# Antibody Fv designs against a Trebonia Dabb family protein

The starting design is an antibody Fv that lies across a helix, loop and strand of a Dabb family protein from Trebonia sp.

Target sequence: MIRHTVLFKWAADATDEQKQTAATEVAKLPSIVPSIRAFASGPDAGFAERNSDFAVTADFDDEAGYFAYRDDPAHREIVQRYITPIAAQRAAVQYEF

Starting design: VH: EVQLQQSGAELVRPGASVKLSCTASGFTIIDEEMHWVKQRPEQGLEWIGRIILKFGSQRYAPKFQDKATITADTSSNTAYLQLSSLTSEDTAVYYCTRLFYPEGGDNDYWGQGTTLTVSS VL: DIQMTQTTSSLSASLGDRVTISCRASQDIDGDLNWYQQKPDGTVKLLIYYAKRLASGVPSRFSGSGSGTDYSLTISNLEQEDIATYFCQQQYLVFTTFGGGTKVEIK

Modelled complex:
Amino acid sequence: MIRHTVLFKWAADATDEQKQTAATEVAKLPSIVPSIRAFASGPDAGFAERNSDFAVTADFDDEAGYFAYRDDPAHREIVQRYITPIAAQRAAVQYEF
Amino acid sequence: EVQLQQSGAELVRPGASVKLSCTASGFTIIDEEMHWVKQRPEQGLEWIGRIILKFGSQRYAPKFQDKATITADTSSNTAYLQLSSLTSEDTAVYYCTRLFYPEGGDNDYWGQGTTLTVSS
Amino acid sequence: DIQMTQTTSSLSASLGDRVTISCRASQDIDGDLNWYQQKPDGTVKLLIYYAKRLASGVPSRFSGSGSGTDYSLTISNLEQEDIATYFCQQQYLVFTTFGGGTKVEIK
Repeated sequence: MIRHTVLFKWAADATDEQKQTAATEVAKLPSIVPSIRAFASGPDAGFAERNSDFAVTADFDDEAGYFAYRDDPAHREIVQRYITPIAAQRAAVQYEF
Repeated sequence: EVQLQQSGAELVRPGASVKLSCTASGFTIIDEEMHWVKQRPEQGLEWIGRIILKFGSQRYAPKFQDKATITADTSSNTAYLQLSSLTSEDTAVYYCTRLFYPEGGDNDYWGQGTTLTVSS
Repeated sequence: DIQMTQTTSSLSASLGDRVTISCRASQDIDGDLNWYQQKPDGTVKLLIYYAKRLASGVPSRFSGSGSGTDYSLTISNLEQEDIATYFCQQQYLVFTTFGGGTKVEIK
């Protein structure tokens, strides 16, 4: 299986409404993208000072499932409309497990 | 039919301010990101910033942070770009645009451009 | 900021040629790259979005490719109406940026 994890740091001027909307819209991805086998997302709990602000984890059967997710037009539109306008940084990893 | 109609050419003195307008028809600006782009003569496109009215959010490129102010008025469906402390470096064509968000088949739309000339 | 570099500022080609325009991002942008055409009269339109997807109404002779940091736009059969300047743009992070542009001329 493939696990994709992405971390975001929000821009300093991101509003609470923008952050909440991003979280809500990202949570729709499991119902939109058929290749997602497991999904979790949420804001940082605040246990350390230098943490990122938001995380998404998605699992796929294989490499093809991950690329179908990455290239899914509805997924990319959610990212462009709700993530990109407030994302100052992001970092991602995909690993087998 | 989507259109972005920009205000006419401006000739202004150094040190003045100017406010350019961009009126949308065929869509409501509150639901979109409205962007402003600068193009100096014989040069490329340079992003100034954008406004998202739904969230009350503006963002500017670092070099325009102290130069530009982007506002909008939902009642007139119009976005504005205000430029302050004008210099010859501000002489350019200014475009408003609704940059493309591809799902749903919608295209980008660009205004016709507004020529700003800063001259003594 | 993510810098977008188009190292070729202008090129000349014959009608019917295959033309390839390159764009490099200063970091991985995961395919969040668009291509725009600006005609000599100043009109701008989207050609390609998400690196590879053809915008509505754009002729099939245009195509996009690439991933990570390296992207390209190809015109498979250059036509007179393709005389224009072509810009790449990233929408990966909060600051969108444009490449410097590549002007295509007929020789």

H: and L: mark heavy- and light-chain residues, and unprefixed residues are the target's. Numbering is sequential along each chain. All structures are predicted, and each mutation's effect is inferred from the modelled interface rather than measured.

CDR-H3, L:D32 and L:Y50 meet the helix carrying R76, E77, Q80 and R81. CDR-L3 follows the T84–A87 loop into the A88–R90 strand. CDR-H2 covers P85 and a neighbouring patch running from D13 to T21.

Design 1. The mutations are H:F55→W, H:R59→S, L:I29→R and L:Y92→H. Beforehand, H:F55 rests against E17, Q18 and T21, H:R59 forms a salt bridge with D13, L:Y92 hydrogen-bonds to R90, and L:I29 has no lasting contact. The design ranks far worse than the start, which remains the running best. No reliable pose emerges. Losing the D13 charge pair may contribute, but the effects cannot be separated.

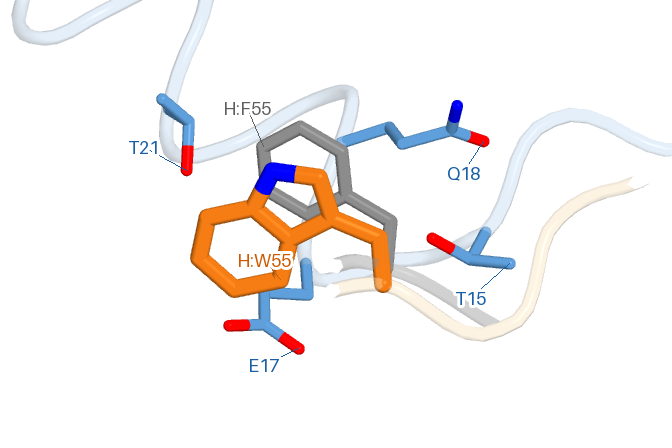
H:F55→W overlaid on the earlier pose near T15, E17, Q18 and T21, with the old side chain gray, the new one orange and target residues blue. These views use one predicted model apiece and draw its polar contacts as dashes; the text counts only contacts that most of the models share.

Design 2. H:R50→Y, H:R59→K and H:Y101→T alter, respectively, a hydrogen-bond donor to the P85 backbone, the partner of D13, and a ring lying against Q80 and R81. This combination ranks far worse and is dropped. Its placement is too uncertain to read contacts from. Lysine preserves the charge facing D13, so either arginine's shape matters or the other mutations do the damage.

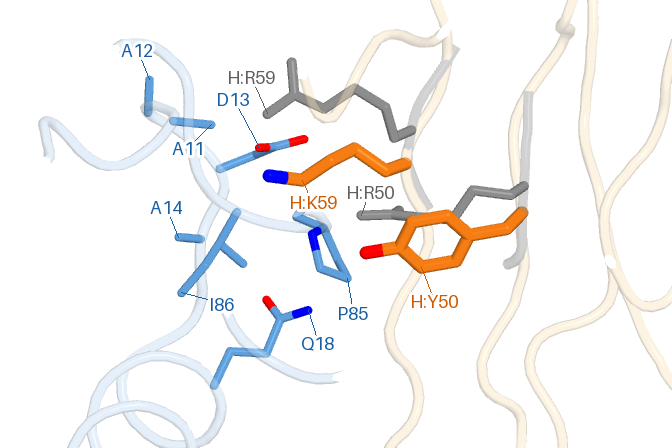
H:R59→K and H:R50→Y overlaid on the earlier pose, near D13, Q18, P85 and I86.

Design 3. H:G104→S adds a hydroxyl where glycine grazes E77. L:V94→A shortens a residue that contacts P85, I86 and A87 and makes backbone-to-backbone hydrogen bonds with T84 and A87. The pair ranks better and becomes the running best. H:S104 hydrogen-bonds to E77, and L:A94 keeps the backbone pairing. Nearby, H:E103 trades its contacts with E77 for a salt bridge with R76. A better polar match to the helix is a plausible reason, as is an easier fit against the loop.

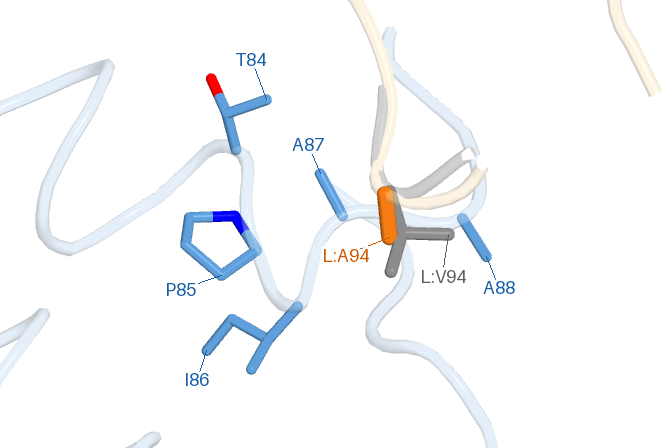
L:V94→A beside target residues T84 to A88.

Design 4. H:P102→A replaces a proline that brushes Q80, and L:D32→Y replaces an aspartate salt-bridged to R76 and R90. The result ranks better, and both mutations carry forward. L:Y32 lies across R76, V79 and Q80, while H:A102 only skims E77. H:F100 gains contact with R81 as H:Y101 loses its packing on the helix. A ring covering valine and the carbon stems of arginine and glutamine may be worth more than exposed charge pairs, though removing proline could also help.

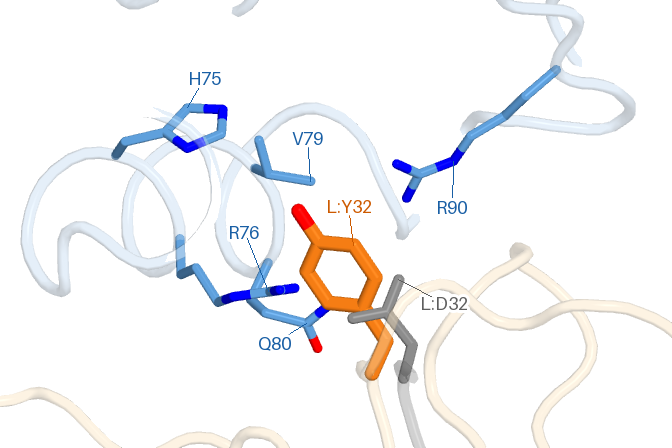
L:D32→Y with H75, R76, V79, Q80 and R90.

Design 5. This design combines H:G56→N, H:S57→Y and L:Y92→L. H:G56 has no regular target partner, H:S57 now just reaches D13 and Q18, and L:Y92 meets R90 through packing and a backbone hydrogen bond. It ranks better and takes over as the running best. H:Y57 spreads over D13, A14, Q18, P85 and I86, and bonds to the P85 backbone in place of H:R50. L:L92 stays against R90 while its backbone bonds to T84, and L:D30 gains a salt bridge with R90. Either the wider coverage or the rearrangement around R90 could explain the gain.

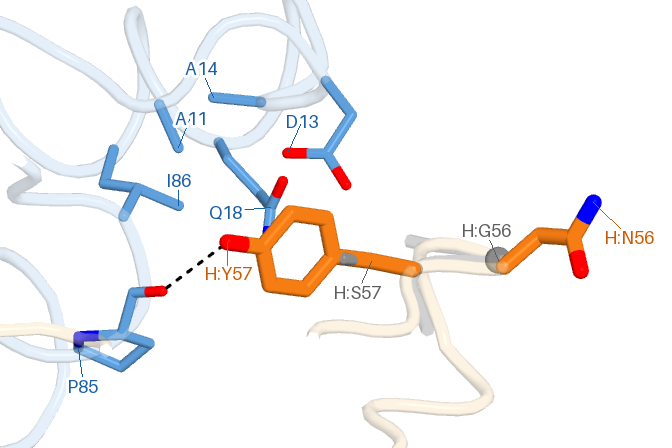
H:S57→Y and H:G56→N near D13, A14, Q18, P85 and I86.

Design 6. The mutations are H:R59→L, H:Y101→L, L:L92→N and L:L93→I. In the running best, H:R59 pairs with D13, H:Y101 touches R81, L:L92 meets T84 and R90, and L:L93 lies along A87, A88 and Q89. Ranking far worse, the design is set aside. It has no dependable pose, but removing the charge opposite D13 and placing a β-branched residue against the strand are both possible causes.

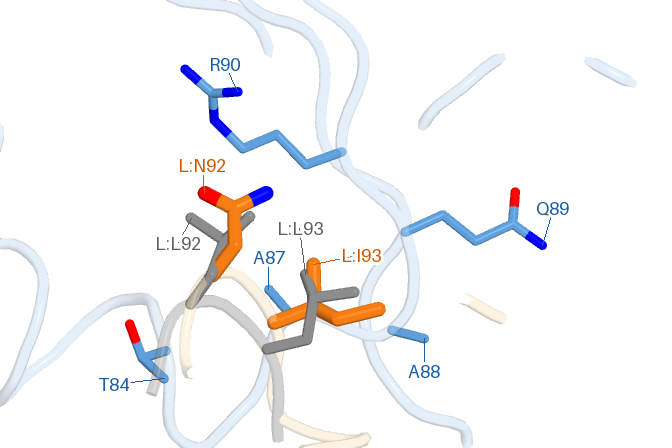
L:L93→I and L:L92→N with T84, A87, A88, Q89 and R90.

Design 7. H:Y101→S and L:Y32→L remove the rings on R81 and on the R76, V79 and Q80 patch. L:G31→V enlarges a residue grazing R76, and L:L93→Y replaces the leucine along A87–Q89. The design ranks far worse, and none of it is kept. The Fv cannot be placed with confidence. Lost aromatic cover on the helix or crowding at the strand might be responsible.

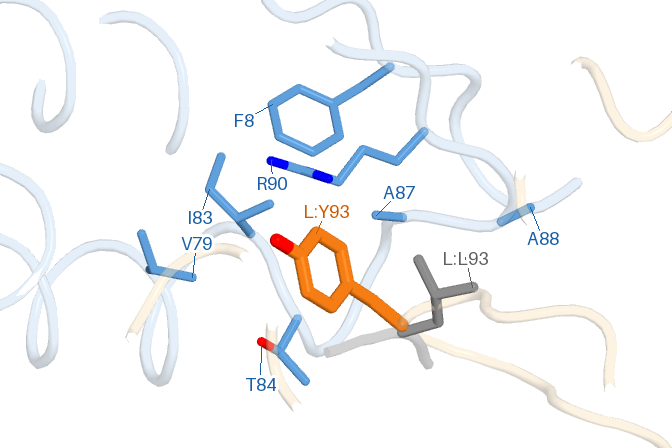
L:L93→Y among F8, V79, I83, T84, A87, A88 and R90.

Design 8. H:Y57→S and L:Y32→D restore starting residues where tyrosines cover the D13 and P85 region and the helix, respectively. L:L92→F changes the residue meeting T84 and R90. Against the running best this ranks far worse, so it is discarded. H:S57 hardly reaches Q18, L:D32 regains its salt bridges, and L:F92 touches R90 without bonding to T84. L:D30 also loses contacts with R70, R76 and R90. The restored charge pairs apparently do not make up for these combined losses.

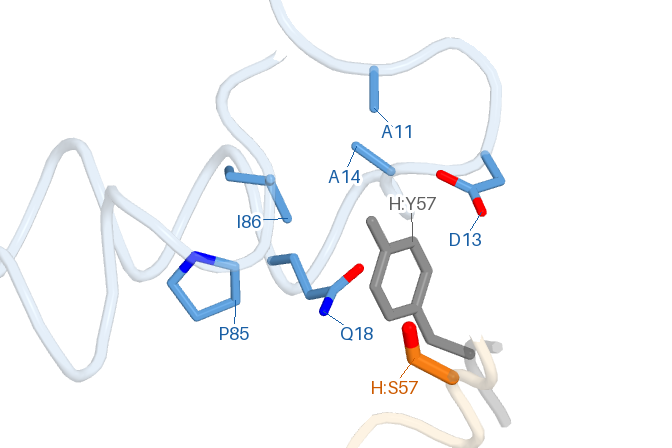
H:Y57→S near D13, A14, Q18, P85 and I86.

Design 9. H:I52→V, H:Y101→H, L:Y32→S and L:L93→A shrink the side chains resting on P85, on R81, on the patch around V79, and on A87–Q89, respectively. The running best stays, as this design ranks far worse. Without a trustworthy pose there are no contacts to explain it, though trimming so many packing residues at once probably leaves too little matching surface.

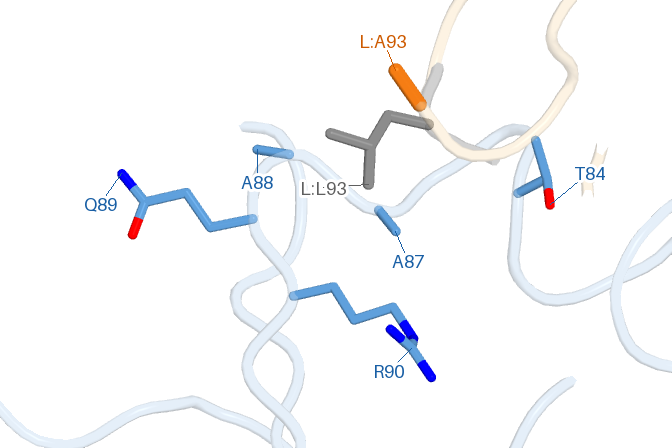
L:L93→A with T84, A87, A88, Q89 and R90.

Design 10. L:Q91→N shortens a residue whose backbone hydrogen-bonds to Q80 and T84, and L:F95→D changes one with no stable target contact. Together they rank better and are carried forward. L:N91 keeps the backbone bonds and adds packing and a side-chain hydrogen bond to Q80, although L:L92 loses its bond to T84. The shorter amide seems well placed for Q80, but an indirect effect of L:D95 on the loop is also possible.

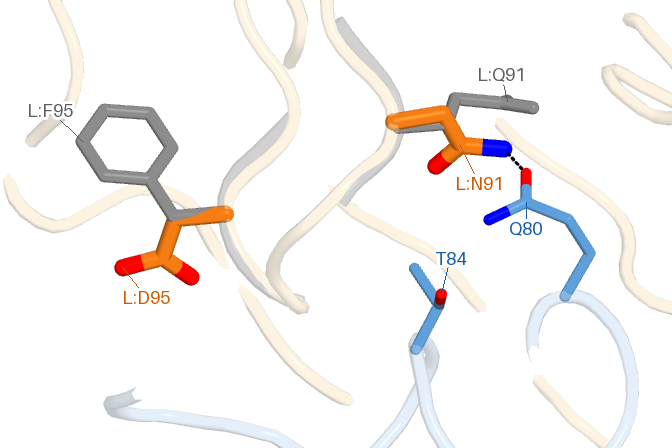
L:Q91→N and L:F95→D with Q80 and T84.

Design 11. H:F55→Y adds a hydroxyl to the ring on E17, Q18 and T21. L:A94→L enlarges the backbone-paired residue beside P85 and I86. This design ranks worse and is not kept. H:Y55 loses T21. L:L94 retains the backbone bonds but shifts its packing from I86 toward A87 and A88, while H:Y57 loses A14 and I86 and H:R50 loses P85. Extra bulk at either site may displace CDR-H2.

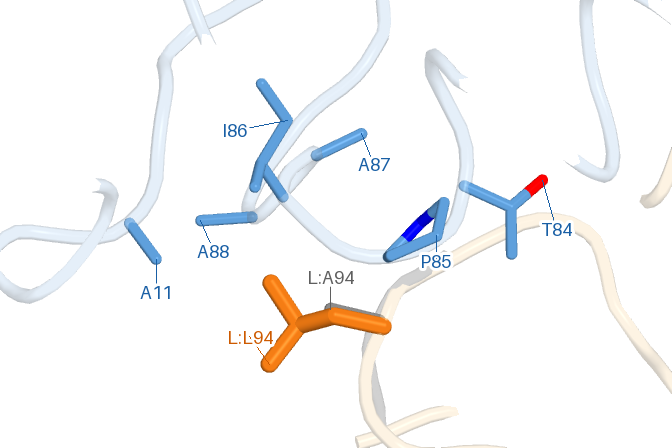
L:A94→L near A11 and T84 to A88.

Design 12. H:I30→T and H:E32→Y change CDR-H1 residues with no consistent target contact, while H:E103→L and L:R53→S change residues touching P73. The set ranks better, giving a new running best. H:L103 covers P73, A74 and E77, and its backbone bonds to E77. The other new residues make no regular contact. H:Y57 gains a hydrogen bond to D13, and L:L92 recovers its bond to T84. Leucine plausibly suits the nonpolar proline and alanine surface, though its contribution is not isolated.

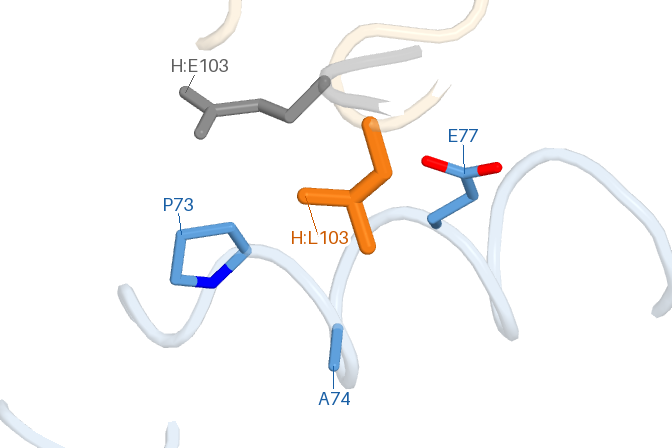
H:E103→L with P73, A74 and E77.

Design 13. H:Y101→L replaces the ring on R81, and L:Y32→F removes the hydroxyl from the ring on R76, V79 and Q80. The design ranks about the same, leaving the running best in place. L:F32 touches the same residues, and H:L101 meets E77 as well as R81. This suggests that the ring matters more than the hydroxyl at L:32, and that H:Y101→L is unlikely to explain design 6 alone.

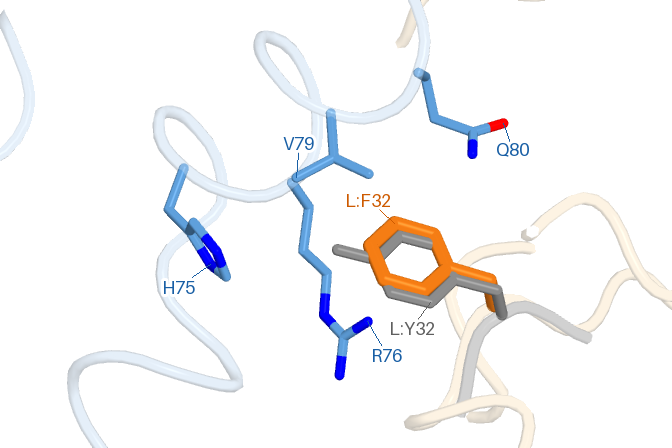
L:Y32→F with H75, R76, V79 and Q80.

Design 14. H:Y57→S reverts the tyrosine on D13 and Q18, and H:L103→E reverts the leucine on P73, A74 and E77. The result ranks roughly level with the running best and is not adopted. H:S57 hydrogen-bonds to Q18, and H:R50 again bonds to the P85 backbone. H:E103 sits close to the like-charged E77 but forms a salt bridge with R81. Polar contacts appear to offset the lost packing, which cautions against crediting designs 5 and 12 to H:Y57 and H:L103 alone.

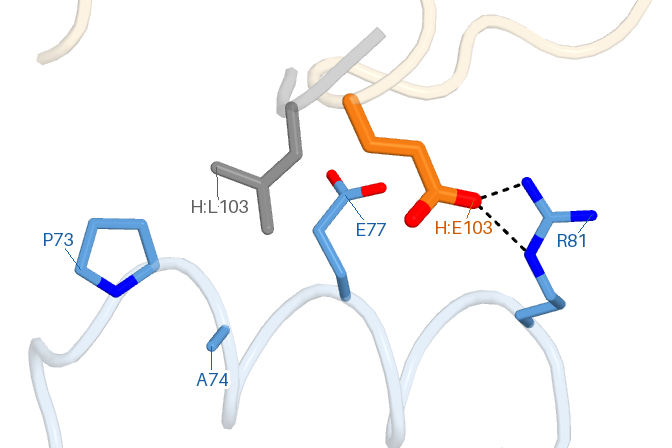
H:L103→E with P73, A74, E77 and R81.

Design 15. L:N91→L replaces the residue hydrogen-bonded to Q80 and T84, and L:A94→P replaces the one paired with the backbone of T84 and A87. This design ranks far worse and is dropped. L:L91 makes only glancing contact, and L:P94 lies along P85–A88 without the backbone bonds. Proline has no backbone NH to donate and leucine has no side-chain amide, so the broken hydrogen-bond network is the likely cause.

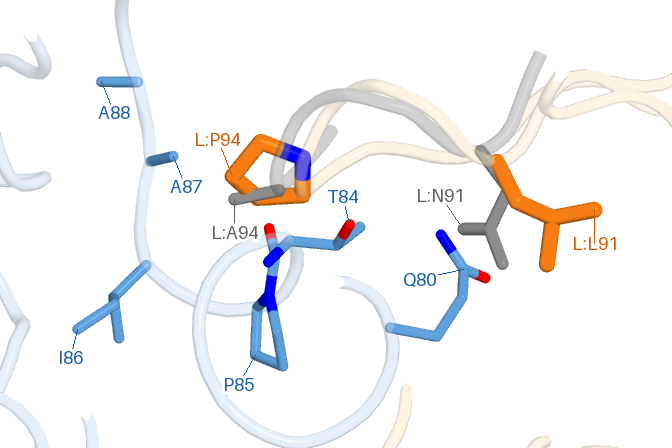
L:A94→P and L:N91→L with Q80 and T84 to A88.

## Overall best

Design 12 is the overall best, ranking far better than the start with a confidently predicted interface. Its heavy chain carries H:I30→T, H:E32→Y, H:G56→N, H:S57→Y, H:P102→A, H:E103→L and H:G104→S. Its light chain carries L:D32→Y, L:R53→S, L:Q91→N, L:Y92→L, L:V94→A and L:F95→D.

Final design: VH: EVQLQQSGAELVRPGASVKLSCTASGFTITDYEMHWVKQRPEQGLEWIGRIILKFNYQRYAPKFQDKATITADTSSNTAYLQLSSLTSEDTAVYYCTRLFYALSGDNDYWGQGTTLTVSS VL: DIQMTQTTSSLSASLGDRVTISCRASQDIDGYLNWYQQKPDGTVKLLIYYAKSLASGVPSRFSGSGSGTDYSLTISNLEQEDIATYFCQQNLLADTTFGGGTKVEIK

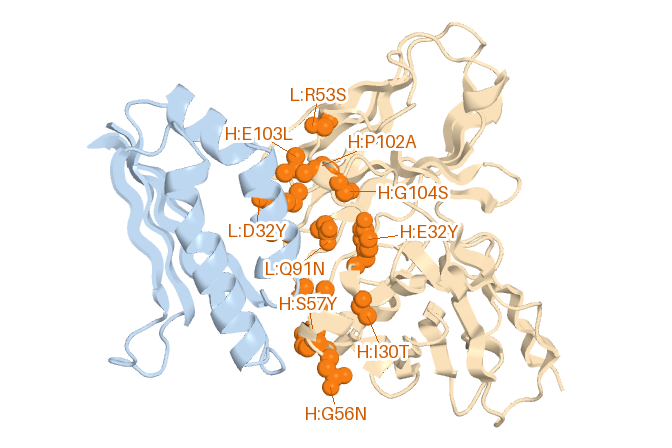
The final complex, with the target pale blue, the binder pale orange and side chains that differ from the start as orange spheres.

## What this target wants from a binder

The predictions favor a CDR-L3 that hydrogen-bonds to Q80, T84 and A87, with a short amide at L:91, leucines at L:92 and L:93 against the strand, and a small residue with a free backbone NH at L:94. On the helix, they favor tyrosine or phenylalanine at L:32, alongside L:Y50, with L:D30 pairing with nearby R90.

In the heavy chain, the better-ranked designs keep H:I52 on P85, H:F55 on E17, Q18 and T21, and H:R59 opposite D13. There is more latitude elsewhere: H:101 accepts tyrosine or leucine, and H:Y57 with H:L103 ranks about as well as serine with glutamate.

The predictions disfavor proline or leucine at L:94, losing the amide at L:91 or the ring at L:32, and replacing H:R59 or L:L93. Each of these changes appears only alongside other mutations, so its individual cost remains an inference.